Sequence and interface in a two-helix minibinder against a bacterial hydrolase

The target is L-2-amino-thiazoline-4-carboxylic acid hydrolase from Bacteria, and the binder is a minibinder of 63 residues.

Target sequence: MSEEKLRKELYAANTNRAIIYKLVFDAMVEEFGMEKAKEVMKKGIYRRGEQIGANFKQFAPGNFEGLRDAFLGGIPDDGKMFAPTVTRCDEGGLDIEFDNCPLKNAWIDMGLSDEECATLCEVAGIIDYGTFEGAGFHFEMTALPEGSKDKCYLKVRSK

Starting binder sequence: SLAGLSPEKRRQVEDLLAELFGFMPYFVEYFDPDDEEDKEIIEFFKKIFPKIVKYIIKKIKNA

The predicted pose of the binder on its target:
């Protein structure tokens, strides 16, 4: 199987995941309302993040270089899928910018509004909170639409 | 049902169902069936699963 075909299948799988997220979320909103739906999805996604973060516990509290290498090494498409850029990596912390999100791209292609996309991005983004908090770090994520409305900014610090 | 779907639409439904089947059991596994709050969440997923399957089929059929 060619590299080009494998890459297309990899990104198609992420598209299907985005569709399933939306369908499951909609069913939960209909049954329990928006706030409960967000709570339940975030709880499960956070726990998935903790599973990922368990692999990074050896880097806490301040081995940001090791954390950077391990985290980026797990990103699909040889680290390219989310178009990451490391904007800080020193003894004081690790900052990463994601310039692309295949999940959000799929939601846009489904015709979702900016508000709907923002809600799903908030919910899906909890995985990084689970990952870095589960690994023993302080974590903050900011989605800044300043000139680039698709960017996510990850800030990892020592507790 | 899958009756009346073109081969292409049937494959689309099958692909989405495969993703759902991979997601739902895996996601539910993070909830503790002995915890009362988590048990309620597990029961919720059991309740909505057939609804999501029907929705996927309907959405592809009408696409």
């Amino acid at each position: 199987m060619s590299e080009e075909k494998l890459r297309k299948e990899l990104y198609a799988a992420n598209t299907n995941r985005a569709i399933i997220y939306k369908l499951v979320f909609d069913a939960m909103v209909e049954e329990f309302g928006m706030e409960k739906a967000k709570e339940v999805m975030k709880k499960g996604i956070y726990r998935r993040g903790e599973q990922i973060g368990a692999n990074f516990k050896q880097f806490a509290p301040g081995n940001f270089e090791g954390l950077r290498d391990a985290f980026l090494g797990g990103i699909p498409d040889d680290g390219k899928m989310f178009a990451p850029t490391v904007t800080r990596c020193d003894e004081g912390g690790l900052d990463i910018e994601f310039d692309n999100c295949p999940l959000k791209n799929a939601w846009i292609d489904m015709g979702l509004s900016d508000e709907e996309c923002a809600t799903l991005c908030e919910v899906a983004g909890i995985i990084d909170y689970g990952t870095f908090e589960g690994a023993g770090f302080h974590f903050e994520m900011t989605a800044l639409p300043e000139g680039s409305k698709d960017k996510c900014y990850l800030k990892v610090r020592s507790k | 049902s899958l009756a009346g779907l073109s081969p292409e639409k049937r494959r689309q439904v099958e692909d989405l169902l495969a993703e759902l089947f991979g997601f739902m059991p895996y996601f539910v596994e993070y909830f503790d069936p002995d915890d009362e709050e988590d048990k309620e969440i597990i029961e919720f997923f059991k309740k909505i699963f057939p609804k999501i399957v029907k929705y996927i089929i309907k959405k592809i059929k009408n696409a």

The binder sits on a helical surface of the target. The middle of this surface is largely apolar, with I20, V24, A27, M28, V40 and M41 of the target exposed to the binder. Charged residues surround it: R17, E30, E31, K36, E39, K43, R47 and R48. Two binder helices cover the site. In helix 1, L16, L20, F23 and F27 supply apolar contacts, E19 pairs with the target's R17, and Y26 and Y30 reach towards R47, R48 and Q51. In helix 2, I41, F44, F45, I52 and I56 face the apolar surface, while D38, K47 and K51 form salt bridges. F31 lies in the loop between the helices.

Each candidate below is built from the reference, the best design at that point, and replaces it only if it is predicted to bind better. All structures and binding effects here are computed estimates, and only experiments could confirm them.

1. The first candidate carries D38E, near the start of helix 2. In the reference, D38 forms salt bridges with K43 and R47 of the target. The predicted effect is positive, and the candidate becomes the reference. E38 keeps the salt bridge with R47 but not the one with K43, and two contacts elsewhere in helix 2 are also lost. The retained negative charge suits this basic patch, but the contacts do not explain the gain.

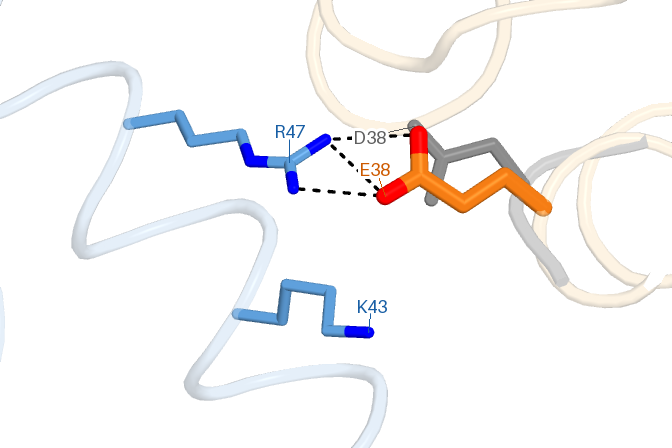
D38E beside the target's K43 and R47, with the old side chain in gray, the new one in orange and the target's residues in blue. Only one of the repeated predictions is pictured each time, with dashes for its possible hydrogen bonds; the description keeps to bonds found in a majority of the models.

2. The second candidate places an aromatic residue at the same position, E38W. The glutamate it replaces pairs with the target's R47. Computed binding goes down sharply, and the reference stays. The model offers no dependable placement for W38. A likely reason is that tryptophan has no charge with which to answer R47.

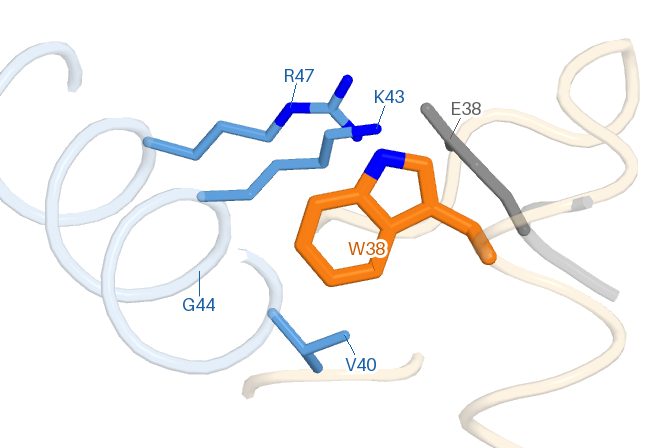
E38W laid onto the earlier design's pose, with the target's V40, K43, G44 and R47.

3. This candidate combines R11N, I48L and I56T. R11 lies near the target's E9 with little contact, I48 only grazes A27, and I56 packs against L23. Together the mutations are expected to hurt binding badly, so the reference is unchanged. None of the three new residues has a reliable modelled position. Threonine is more polar than isoleucine and probably suits L23 less well, but the separate contributions cannot be told apart.

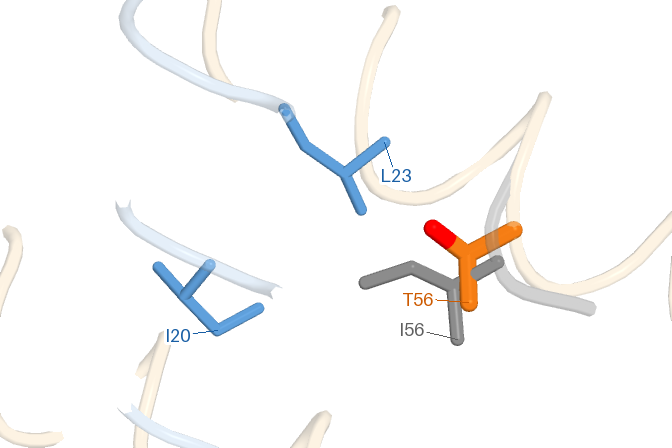
I56T laid onto the earlier design's pose, with the target's I20 and L23.

4. E38Q removes the charge at position 38 while keeping a side chain of similar size. The residue it replaces holds the salt bridge with the target's R47. Predicted affinity decreases by a large margin, and the candidate is set aside. The pose of Q38 cannot be trusted. Since size barely changes, the missing negative charge is the plausible cause.

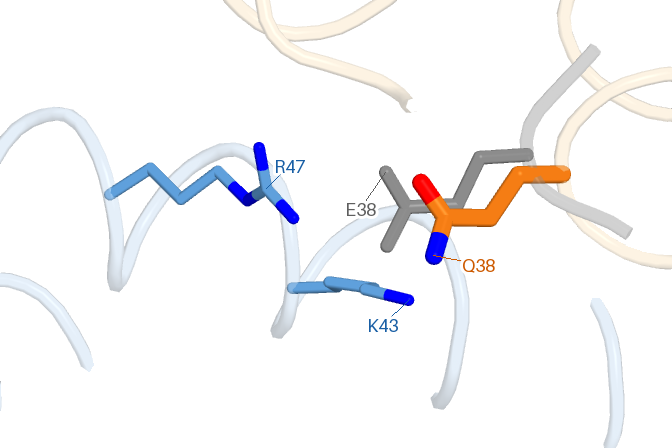
E38Q beside the target's K43 and R47.

5. Three mutations come together here: R11E, F27V and F31I. R11 makes slight contact with the target's E9, F27 packs against M28, V40 and M41, and F31 covers K43 and G44. The combination is expected to reduce affinity severely, and the reference remains. The modelled interface is no longer well defined. Two aromatic rings are lost and a negative charge is set near E9, either of which could contribute.

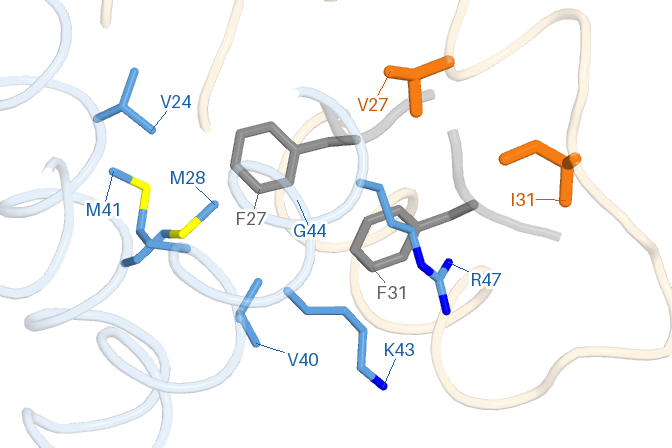
F27V and F31I laid onto the earlier design's pose, with the target's V24, M28, V40, M41, K43, G44 and R47.

6. F23Y adds a hydroxyl group to a ring in the middle of helix 1. F23 packs against I20, Y21, V24 and M41 of the target. The predicted effect is strongly negative, and the mutation is not kept. No convincing position emerges for Y23. The added polar group probably fits poorly among these mostly apolar neighbours.

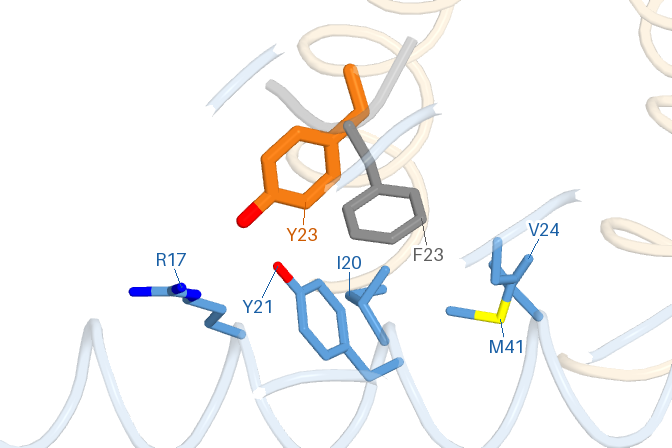
F23Y among the target's R17, I20, Y21, V24 and M41.

7. F27M exchanges an aromatic side chain in helix 1 for a flexible apolar one. F27 touches the target's M28, V40 and M41. Computed binding goes down, and F27 stays in the reference. M27 still packs against M41 and now meets G44, but it loses M28 and V40. Apolar character alone seems insufficient here; the aromatic ring may cover the surface better.

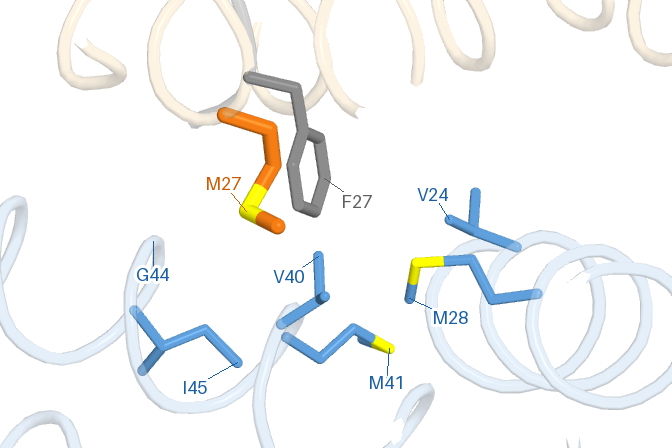
F27M near the target's V24, M28, V40, M41, G44 and I45.

8. D15Y, F23Y and F27G are made together, all in helix 1. D15 lies beside the target's N16 with little contact, whereas F23 and F27 both pack into the apolar centre of the site. The candidate is expected to bind far less well, and the reference holds. None of the new residues is placed with confidence. Losing the whole side chain at 27 probably costs apolar contact, though the blame cannot be divided.

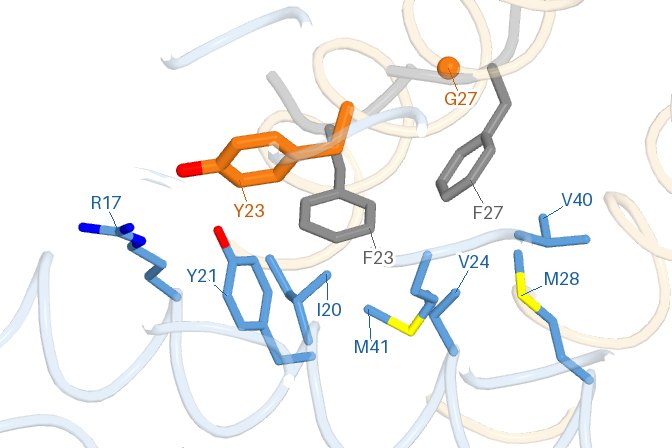
F23Y and F27G near the target's R17, I20, Y21, V24, M28, V40 and M41.

9. L16F puts a larger, aromatic residue in the first half of helix 1. L16 packs against N16, I19 and I20 of the target. Predicted affinity falls heavily, and leucine is retained. The model gives no firm position for F16. Both residues are apolar, so the extra bulk is the more likely difficulty.

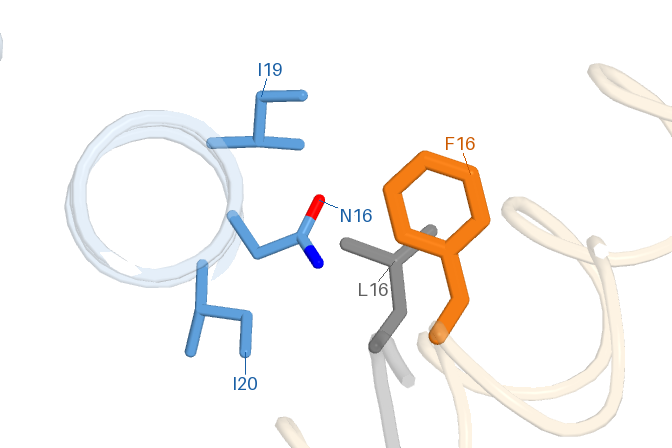
L16F beside the target's N16, I19 and I20.

10. Y55Q acts near the end of helix 2, where Y55 packs against the target's L23. The mutation is expected to help, and this candidate becomes the reference. Q55 keeps only a marginal contact with L23. The aromatic contact therefore appears dispensable, and a polar residue acceptable, though the contacts do not show where the gain comes from.

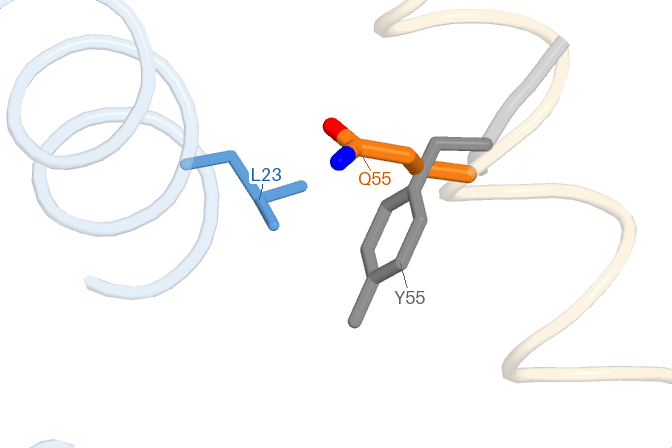
Y55Q near the target's L23.

11. Y30L, K39R and F45M are introduced together. Y30 packs against the target's R47 and R48, hydrogen-bonds to Q51, and makes a backbone hydrogen bond to R47; K39 has no steady contact, and F45 packs against V24. The set is expected to enhance affinity and is carried forward whole. L30 keeps the backbone bond and the packing on R47 and R48, adds G44, and gives up the bond to Q51. M45 packs against M28. Leucine evidently preserves much of the apolar contact, but no single mutation can be credited.

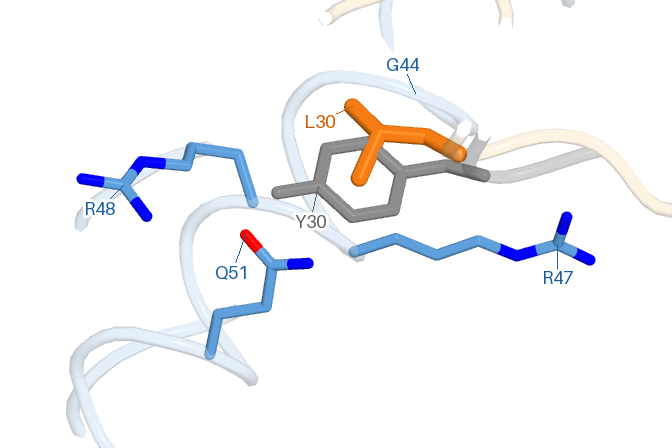
Y30L beside the target's G44, R47, R48 and Q51.

12. M45I tests a branched side chain at the position just changed in helix 2. M45 packs against the target's M28. Computed binding drops steeply, and methionine remains. I45 of the binder still packs against M28, and the neighbouring contacts only shift modestly, so the contacts do not account for the size of the loss. The stiffer, branched shape may fit less well.

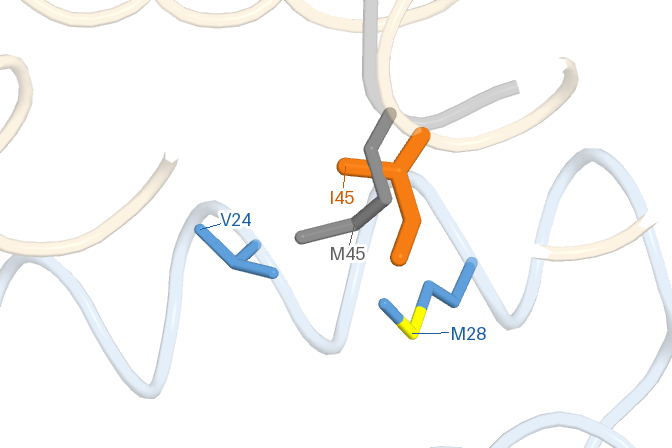
M45I near the target's V24 and M28.

13. K47R swaps one basic residue for another in helix 2. K47 forms a salt bridge with the target's E31. The predicted effect is negligible, and the reference is kept. R47 of the binder makes the same salt bridge, which fits a position where positive charge matters more than the exact side chain.

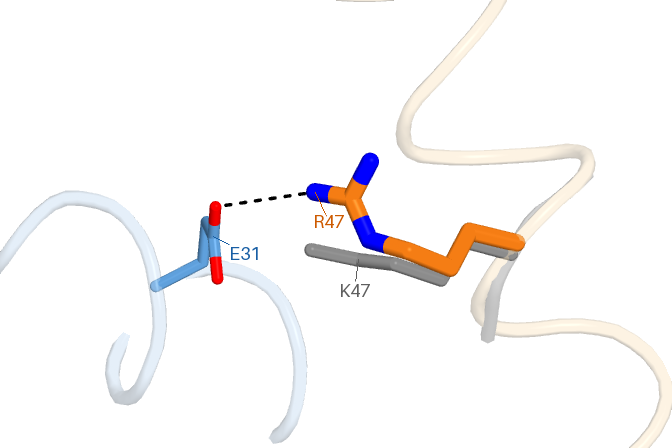
K47R beside the target's E31.

14. I56V shortens an apolar side chain near the end of helix 2. I56 packs against the target's L23. The mutation is expected to hurt, and isoleucine stays. V56 has only faint contact with I20 and L23, while a few contacts elsewhere are gained. The smaller side chain probably fills the space less fully.

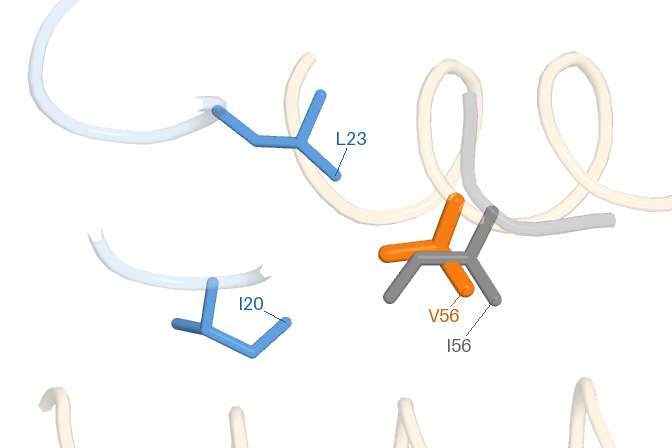
I56V near the target's I20 and L23.

15. Y26M replaces a tyrosine in helix 1 that hydrogen-bonds to R48 and Q51 of the target and packs against R48. Predicted affinity increases, and the candidate becomes the reference. M26 has only slight contact with R48. Both hydrogen bonds are gone, so the listed contacts do not explain the improvement; they suggest only that those bonds are not essential.

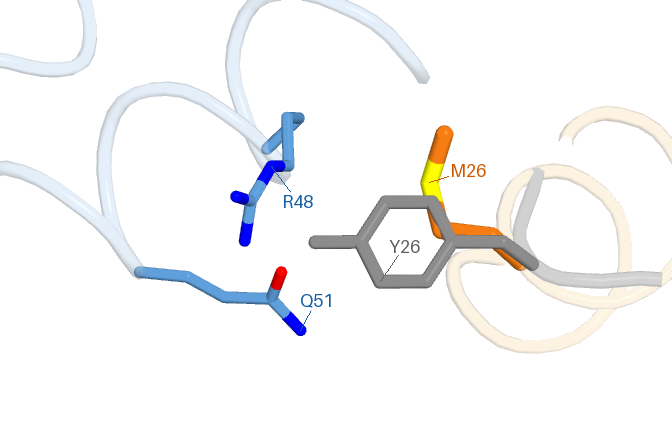
Y26M near the target's R48 and Q51.

16. F27V, E37M and F44H are combined. F27 packs against the target's M41 and G44; E37 pairs with K36 but lies close to the like-charged E39; F44 packs against A27, M28, E31 and F32. The set is expected to weaken binding greatly, and the reference is unchanged. The new side chains have no dependable modelled pose. Apolar bulk is reduced at two positions and a salt bridge is removed, but their shares remain unknown.

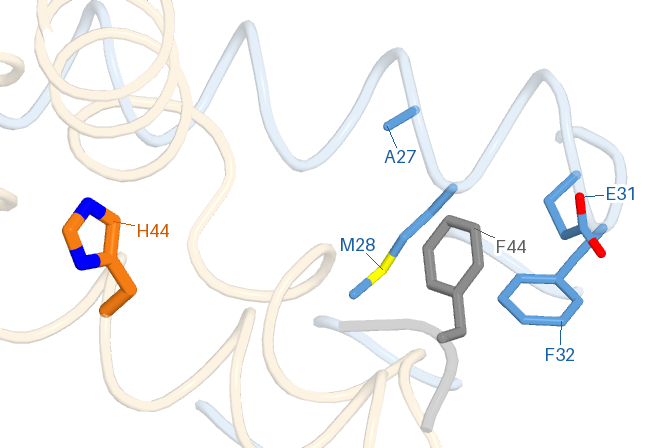
F44H laid onto the earlier design's pose, with the target's A27, M28, E31 and F32.

17. E43D shortens an acidic side chain in helix 2 that has no steady contact with the target. Computed binding stays level, and the reference is retained. D43 also lacks steady contact. Small gains appear elsewhere, from F27 to the target's M28 and from K47 to E31, without a predicted benefit. The neutral result fits a position away from the interface.

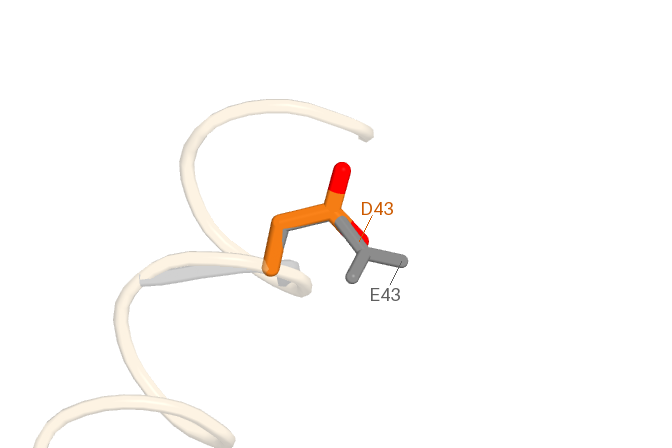
E43D, with no target residue close enough to be drawn.

18. L2M changes one apolar residue for another in the loop before helix 1, where L2 makes no steady contact with the target. The expected effect on affinity is nil, and the reference stands. M2 is equally remote from the target, which agrees with the unchanged prediction.

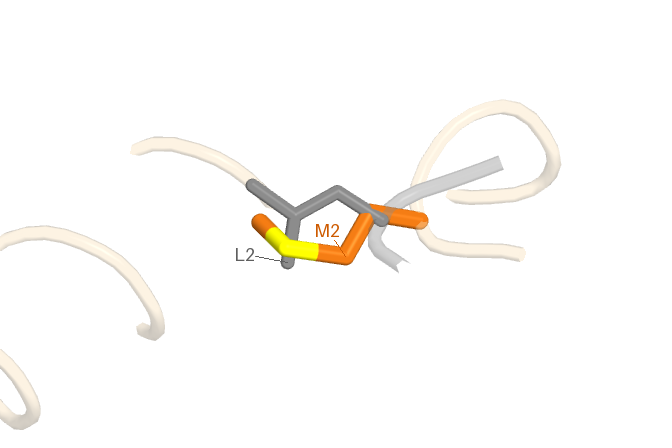
L2M, with no target residue close enough to be drawn.

The best design overall is the one reached with Y26M. It also carries D38E, Y55Q, Y30L, K39R and F45M, and its predicted binding is far better than that of the starting design.

Final binder sequence: SLAGLSPEKRRQVEDLLAELFGFMPMFVELFDPDDEEEREIIEFMKKIFPKIVKQIIKKIKNA

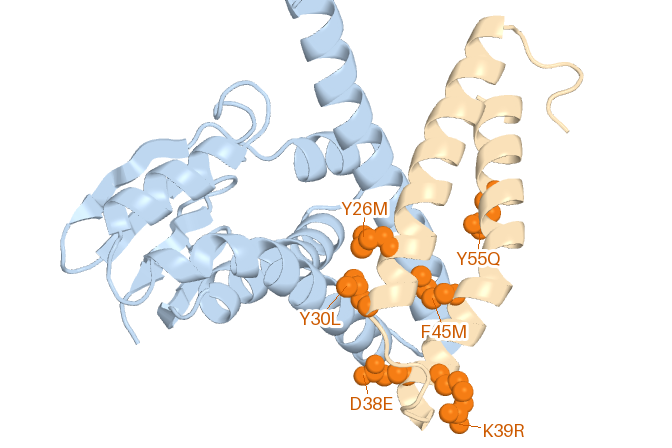
The whole final complex, with the target in pale blue, the binder in pale orange, and the side chains that differ from the start as orange spheres.

For this target, the predictions favor an apolar core of well-fitted side chains with matched charges around it. In helix 1, position 16 favors leucine over phenylalanine, 23 favors phenylalanine over tyrosine, and 27 favors phenylalanine over methionine. Valine and glycine at 27 appear only in unsuccessful combinations. In helix 2, position 56 favors isoleucine over the smaller valine, and 45 favors methionine over isoleucine. F44 covers A27, M28 and F32 of the target and is best left apolar, though its only replacement was tested alongside others.

Position 38 should carry a negative charge facing K43 and R47: glutamate is preferred to aspartate, and the uncharged glutamine and tryptophan are both predicted to fail. Position 47 needs a positive charge for E31, and lysine and arginine serve equally. The pairings of E19 with R17 and K51 with E30 follow the same logic but were not tested.

Tyrosine is not required at 26 or 55, where methionine and glutamine are preferred; leucine at 30 is acceptable within a favorable set. What to avoid is added polarity at position 23, extra bulk at 16, lost bulk at 56, and lost charge at 38. Positions 2 and 43, away from the target, offer little to gain from the conservative changes tried.